The binder covers a mostly helical patch on a thioesterase from Agathobacter, where charged side chains lie among nonpolar ones and neighboring loops form the rim. It is a nanobody, and both chains are numbered sequentially.

Target sequence: MLDEEKLRKLYEVNPFNQTLGGEILEIKEGYAKGRLEMDARYENIYGGMHGGCLFTLADSLCGIAAATYGHYVTTLNGNINYLRAAKNCREVICEAQVVRMGRTIGVIDYTICGDDGTLFATGTFHYYALQEELE

Starting nanobody: EVQLVESGGGTVQPGGSLRLSCEVSGTDFRRVVAGWDRQAPGKQRELVATITSAGTTKYADSVKGRFAISRDKDKNTVYLEMNNLKPEDTAVYYCDVYYIDRKRPKLIDSWGQGTQVTVSS

Computed backbone of the complex, before any changes:
């Protein structure tokens, strides 16, 4: 029953995602994996990927992971722990895994790693499930 | 109501070129993701190319390097330039757009009527 095509389109229609250029690599029930290529426009003053870009990627993918359960969602809160500068990488990869999807509130954990597996960031997002269904 | 008007199809010989056009109305063109899909006889519809409002493009591997998608904001039109056409490119080509209806946040996905492209030896 998972409509992967609709979920990919949902990610792609986000104007901020269009600006950043991120890409979904995999969607499964309660899970989404995506990537964001490094671009000079995304660098912080030290040459690493800006923490705001990492946060946006996480928010977007965690939202898609929550939406795999059939409802449009909106972000209630999110946190990020910046564990290592995202430097010397061609791309970052975010994996989002639903911890719990209740009737109204979803809890999603994520990690952000470099293409070599180095852990750059981790955190959790909470989403409100809207009444609107993806169908 | 979104309207999609496709044109530019036709019959060409292998190695030839065509340009498809899709005029989009009834929605804010600045906010759509637009694209082209195709369906050959007896096959499922497949993605050919997409372009975001920011100009980011994606292509199916089978057309990469031969096809180019573009958009003209002044004419609300999406183009597909098809070069070095092969018999396997024969299909009905469909323009599609998708966007969020912000009044009830729902994804809207609209398709045109299709235009035939035939590559015959």
């Amino acid at each position: 029953m998972l409509d992967e095509e609709k979920l990919r389109k949902l990610y792609e229609v986000n104007p901020f995602n269009q600006t950043l250029g991120g890409e979904i690599l995999e969607i499964k029930e309660g899970y989404a994996k995506g990537r964001l290529e490094m671009d000079a426009r995304y660098e912080n003053i030290y040459g690493g990927m800006h923490g705001g870009c990492l946060f946006t990627l996480a928010d977007s993918l965690c939202g898609i992971a929550a939406a795999t359960y059939g409802h449009y969602v909106t972000t209630l809160n999110g946190n990020i722990n910046y564990l290592r500068a995202a430097k010397n990488c061609r791309e970052v990869i975010c994996e989002a895994q639903v911890v719990r999807m209740g009737r109204t509130i979803g809890v999603i954990d994520y990690t952000i790693c470099g293409d070599d597996g180095t852990l750059f960031a981790t955190g959790t997002f909470h989403y409100y499930a809207l009444q609107e269904e993806l169908e | 109501e979104v309207q999609l008007v496709e044109s530019g199809g036709g019959t060409v010989q292998p190695g030839g070129s065509l340009r498809l056009s899709c005029e989009v109305s009834g929605t804010d063109f600045r906010r759509v993701v637009a694209g082209w899909d195709r369906q050959a006889p007896g096959k499922q519809r497949e993605l050919v190319a997409t372009i975001t409002s920011a100009g980011t493009t994606k292509y199916a591997d089978s057309v990469k390097g031969r096809f180019a998608i573009s958009r003209d904001k002044d004419k609300n039109t999406v183009y597909l330039e098809m070069n070095n056409l092969k018999p396997e490119d024969t299909a009905v080509y469909y323009c599609d757009v998708y966007y969020i209806d912000r009044k009830r946040p729902k994804l809207i996905d609209s398709w045109g009527q299709g235009t035939q492209v035939t590559v015959s030896s």

Every structure and every effect on binding described here is computed, and none is measured. At the start, the binder's CDR3 lies against target K6, K9, E12 and V13 and reaches toward Y72 and E132, while CDR2 meets target Q18 and E12. Each round makes replacements in the best design so far and is judged against it.

Round 1 tries Y98->K in CDR3, which is predicted to be strongly deleterious. The tyrosine rests on target K9 and V13 and hydrogen-bonds to E12; with lysine, no reliable complex emerges. Lysine could pair with E12, but it probably covers V13 poorly and brings positive charge near K9.

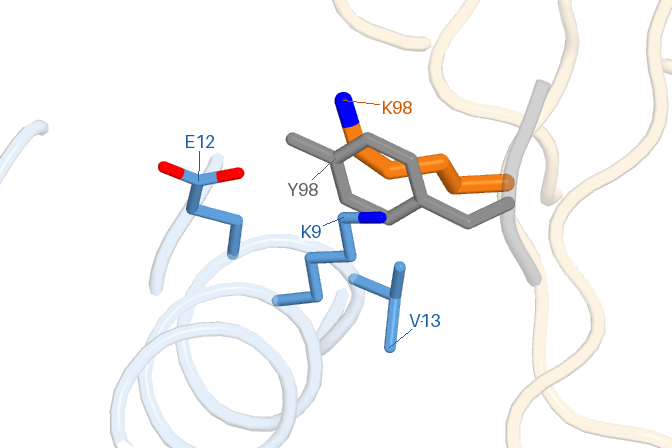
Y98->K beside target K9, E12 and V13, with the old side chain gray, the new one orange and target residues blue. These views use one predicted model apiece and draw its polar contacts as dashes; only those that persist from model to model count as bonds in the text.

In round 2, Y98->N is predicted to be deleterious. Asparagine still touches target K9 but loses V13 and E12, and binder L107 slips off target K6. Both results suggest that this position needs the broad face of a ring.

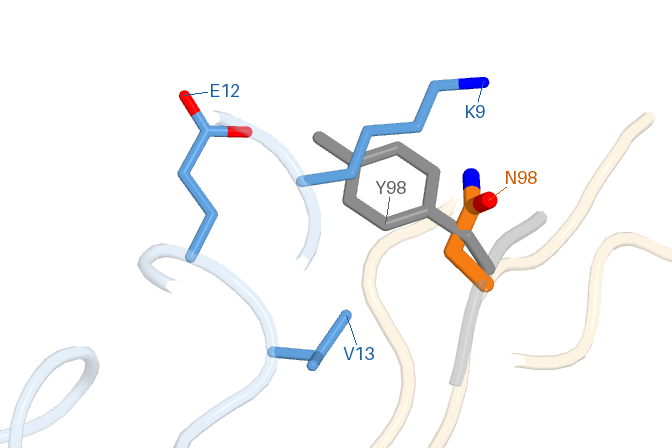
Y98->N with target K9, E12 and V13.

Round 3 combines V33->I, Y98->F and Y99->K, and the set is predicted to be strongly deleterious. Binder V33 in CDR1 and Y98 both sit on target V13, which Y99 only grazes. The variant has no dependable placement, and the blame cannot be divided.

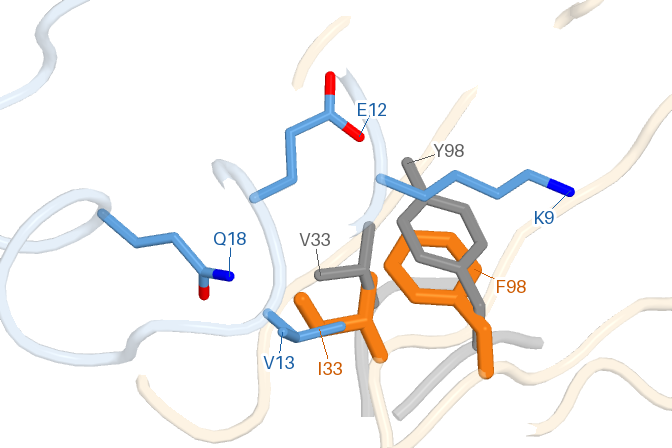
Y98->F and V33->I with target K9, E12, V13 and Q18.

Y99->H, in round 4, is predicted to be strongly deleterious. Histidine makes no lasting target contact, and its neighbor Y98 loses target E12 and V13. Since Y99 itself hardly meets the target, it may serve to hold CDR3 in shape.

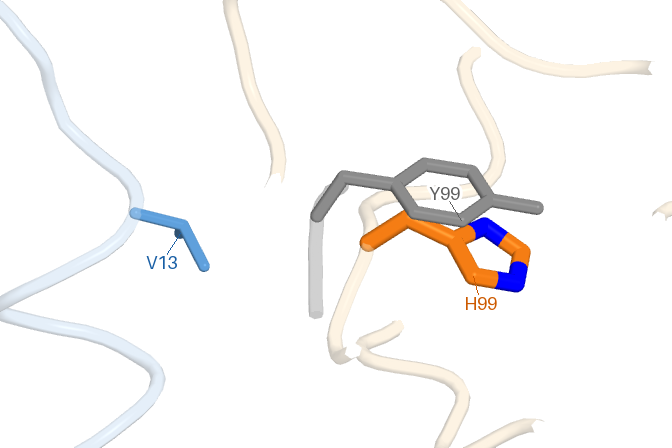
Y99->H near target V13.

Round 5 brings D109->Y, predicted to be deleterious. This CDR3 aspartate forms a salt bridge with target K9, despite lying near the like-charged E5. Tyrosine gives up the bridge and finds no steady partner.

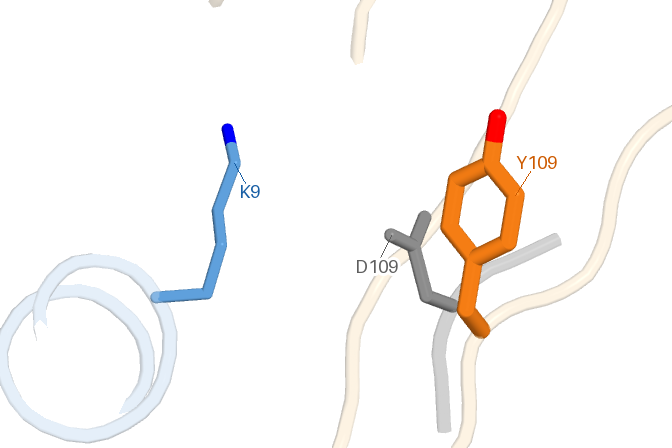
D109->Y beside target K9.

For round 6, D109->F is likewise predicted to be deleterious. The ring does lean on target K9, and binder R104 gains contact with target E132. The charge pair with K9 is apparently worth more than this packing or any relief from E5.

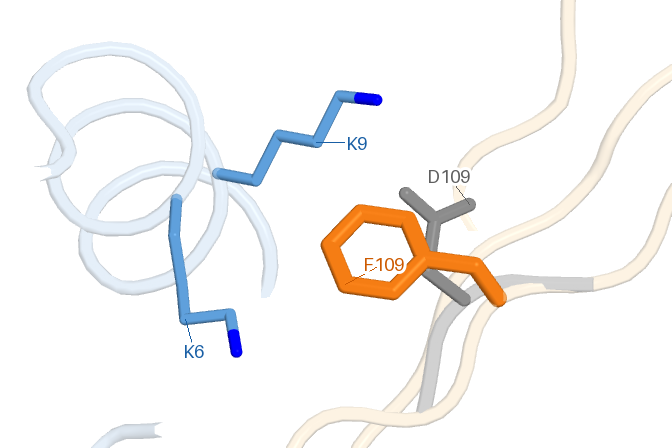
D109->F with target K6 and K9.

L107->H, the replacement in round 7, is predicted to be strongly deleterious. This CDR3 leucine nestles against target K6, K9 and V13 while its backbone hydrogen-bonds to Y72. Histidine leaves the complex uncertain, perhaps because a polar ring fits badly between valine and the hydrocarbon stems of lysines.

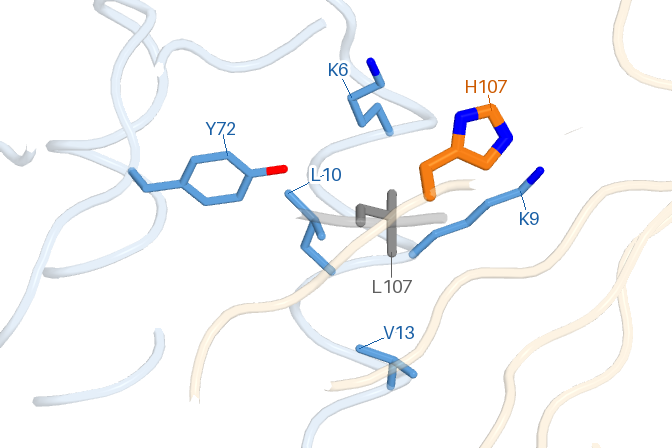
L107->H among target K6, K9, L10, V13 and Y72.

Round 8 joins D96->E, I100->M and P105->A in CDR3, together predicted to be neutral. Glutamate forms a salt bridge with target K9 but approaches E5, methionine trades target V13 for Y72, and alanine touches target E132. Gains and losses may cancel, and the starting design stays.

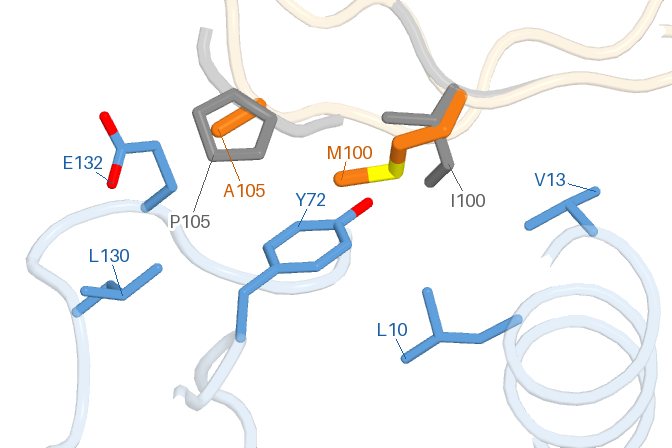
I100->M and P105->A with target L10, V13, Y72, L130 and E132.

In round 9, L107->W is predicted to be strongly deleterious. The leucine's contacts around target K6, K9 and V13 give way to a model with no trustworthy binding position. Tryptophan is largely hydrophobic, so together with histidine it suggests that shape matters and that this space suits a compact aliphatic side chain.

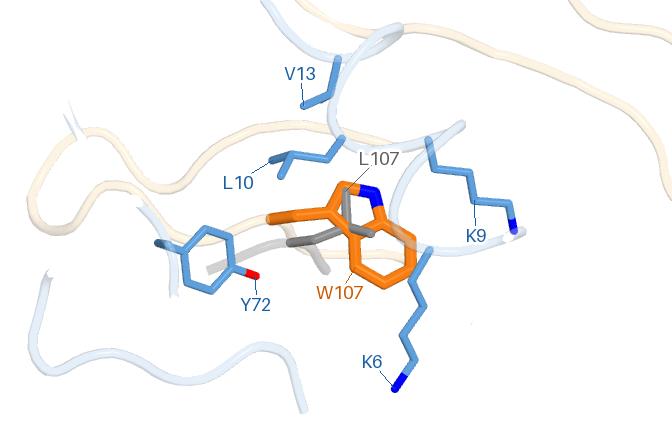
L107->W among target K6, K9, L10, V13 and Y72.

Round 10 makes T56->R in CDR2, which is predicted to be beneficial. Threonine only brushes target Q18, whereas arginine lies along T19, L20 and G21 and hydrogen-bonds to Y42 and the backbones of T19 and L20. Its reach and hydrogen-bond donors seem to offset the nearby positive charge of target R41. This becomes the best design so far.

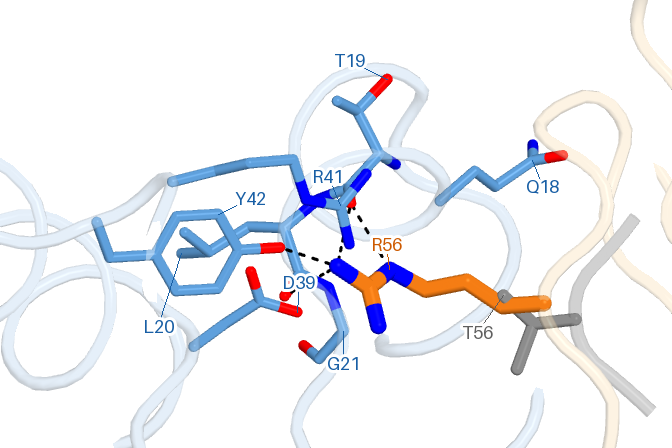
T56->R with target Q18, T19, L20, G21, D39, R41 and Y42.

R31->V in CDR1, tried in round 11, is predicted to be strongly deleterious. The arginine makes only glancing contact with target Q18, yet with valine the binder finds no convincing placement. The contacts do not explain this.

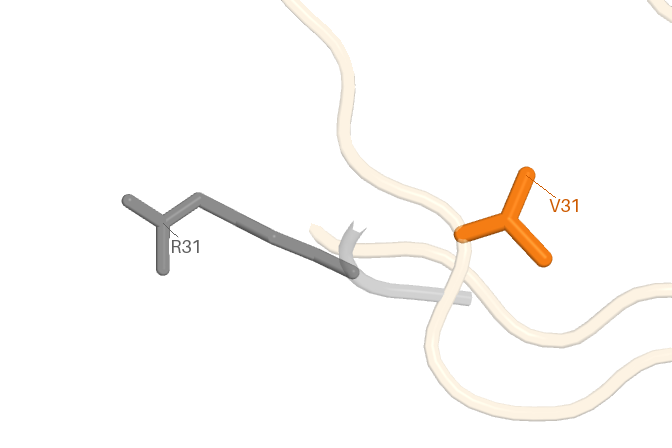
R31->V laid onto the earlier design's pose, with no target residue close enough to draw.

In round 12, P105->I is predicted to be beneficial. Proline scarcely reaches target Y72 and E132, while isoleucine presses against both and against L130. The larger, branched side chain probably fills space along these loops, and it is carried forward with R56.

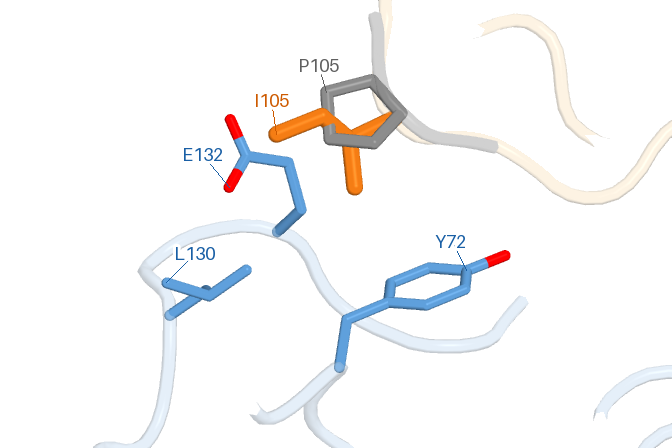
P105->I against target Y72, L130 and E132.

Round 13 groups R102->M, L107->S and D109->L, a combination predicted to be strongly deleterious. No reliable complex remains. Binder R102 only skims target P15, so losing the leucine's packing and the aspartate's bridge to target K9 is the likelier cause, though no replacement is isolated.

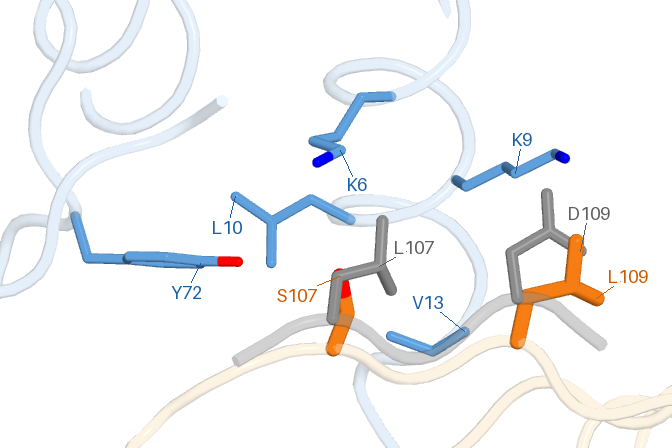
L107->S and D109->L with target K6, K9, L10, V13 and Y72.

S53->A in CDR2 is predicted to be neutral in round 14. The side-chain hydrogen bond to target Q18 disappears, but the backbone one persists, and binder A54 and R56 pick up Q18 as V33 and T52 lose contacts with it. The hydroxyl appears dispensable, though the replacement is not kept.

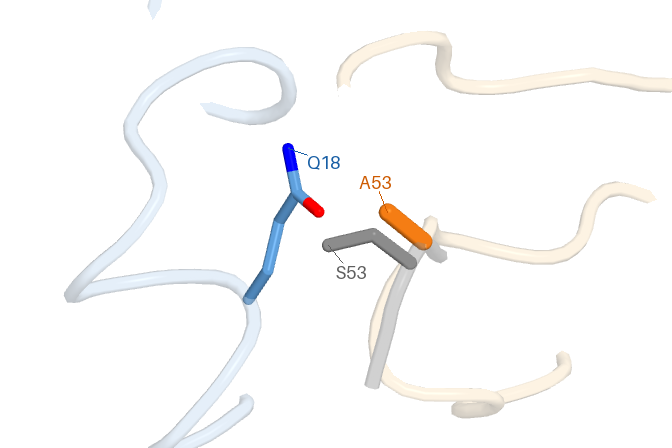
S53->A beside target Q18.

Round 15 tests the reversion R56->T, which is predicted to be neutral. The hydrogen bonds to target T19, L20 and Y42 vanish, and several neighboring contacts with Q18 go too. The contacts do not explain why this costs so little, which casts doubt on how much arginine contributes once I105 is present. R56 stays.

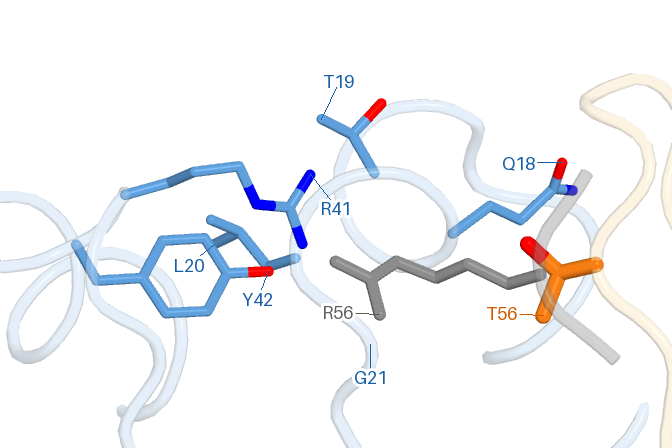
R56->T with target Q18, T19, L20, G21, R41 and Y42.

In round 16, S53->G, A54->L and I100->F are together predicted to be beneficial. Glycine gives up the hydrogen bonds to target Q18, leucine covers Q18 as well as T19, and phenylalanine leaves target V13 for L10 and Y72. Binder R56 loses target Y42 but bonds to the backbone of Q18. Added nonpolar contact may explain the gain, although no single replacement can be credited. All three enter the best design so far.

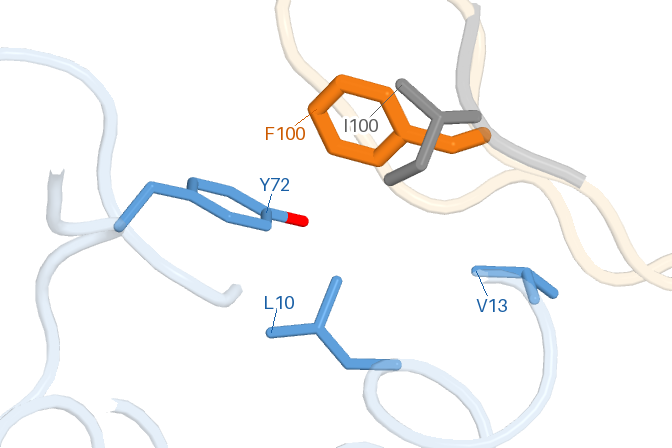
I100->F with target L10, V13 and Y72.

Round 17 applies A34->L, K58->R and Y98->F, jointly predicted to be neutral. Position 34 stays clear of the target. Arginine keeps the salt bridge from CDR2 to target E12 and adds one to E5, but comes near the positive R8. Phenylalanine retains target K9 and V13 and rests on E12, whose hydrogen bond now comes from binder T50. The set is not adopted.

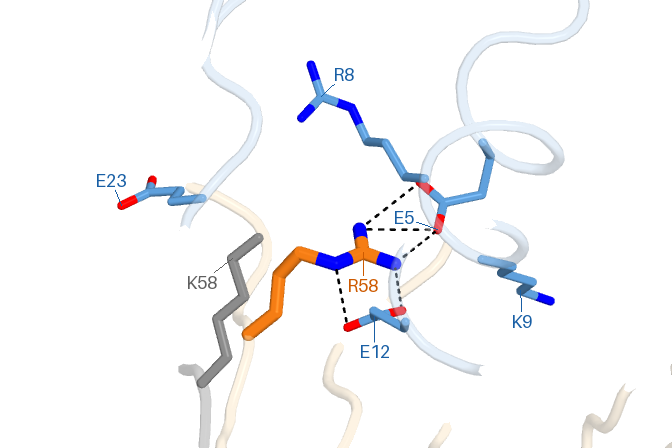
K58->R with target E5, R8, K9, E12 and E23.

Round 18 pairs R30->D with K58->R and Y98->F, and this too is predicted to be neutral and is left behind. Neither residue at position 30 holds a target contact, and the other replacements behave much as before. In this company, the ring at binder position 98 seems to matter more than its hydroxyl.

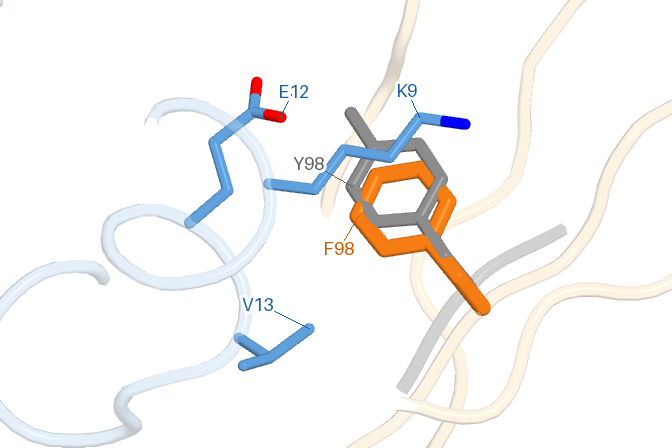
Y98->F with target K9, E12 and V13.

The best design overall comes from round 16 and carries S53->G, A54->L, T56->R, I100->F and P105->I. It is predicted to bind far better than the start, with a confidently modelled interface.

Final nanobody: EVQLVESGGGTVQPGGSLRLSCEVSGTDFRRVVAGWDRQAPGKQRELVATITGLGRTKYADSVKGRFAISRDKDKNTVYLEMNNLKPEDTAVYYCDVYYFDRKRIKLIDSWGQGTQVTVSS

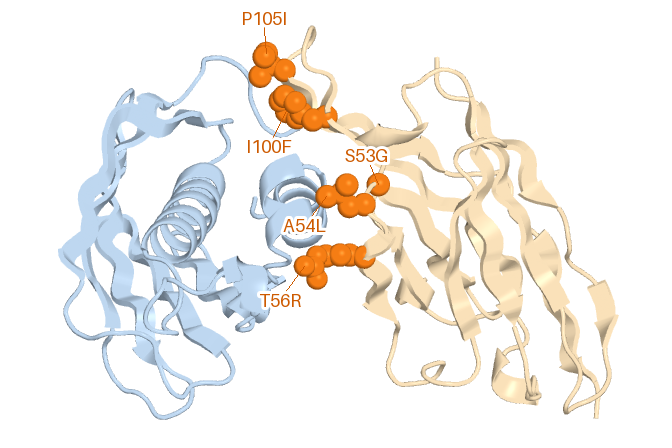
The whole final complex, with the target pale blue, the binder pale orange and side chains that differ from the start as orange spheres.

For this target, the predictions favor a binder centered on target K9 and V13, with an aromatic ring at binder position 98, leucine at 107 and aspartate at 109 to pair with K9. A positive side chain at 58 meets target E12 in the designs that fare best. Around that center they favor nonpolar bulk: isoleucine at 105 against target Y72 and E132 and, as a set with G53, phenylalanine at 100 on target L10 and Y72 and leucine at 54 over target Q18 and T19. Arginine at 56 supplies hydrogen bonds to the target backbone, though its advantage is uncertain. The predictions argue against lysine or asparagine at 98, rings at 107 or 109, and assuming that binder R31 and Y99 can be changed freely just because they hardly touch the target.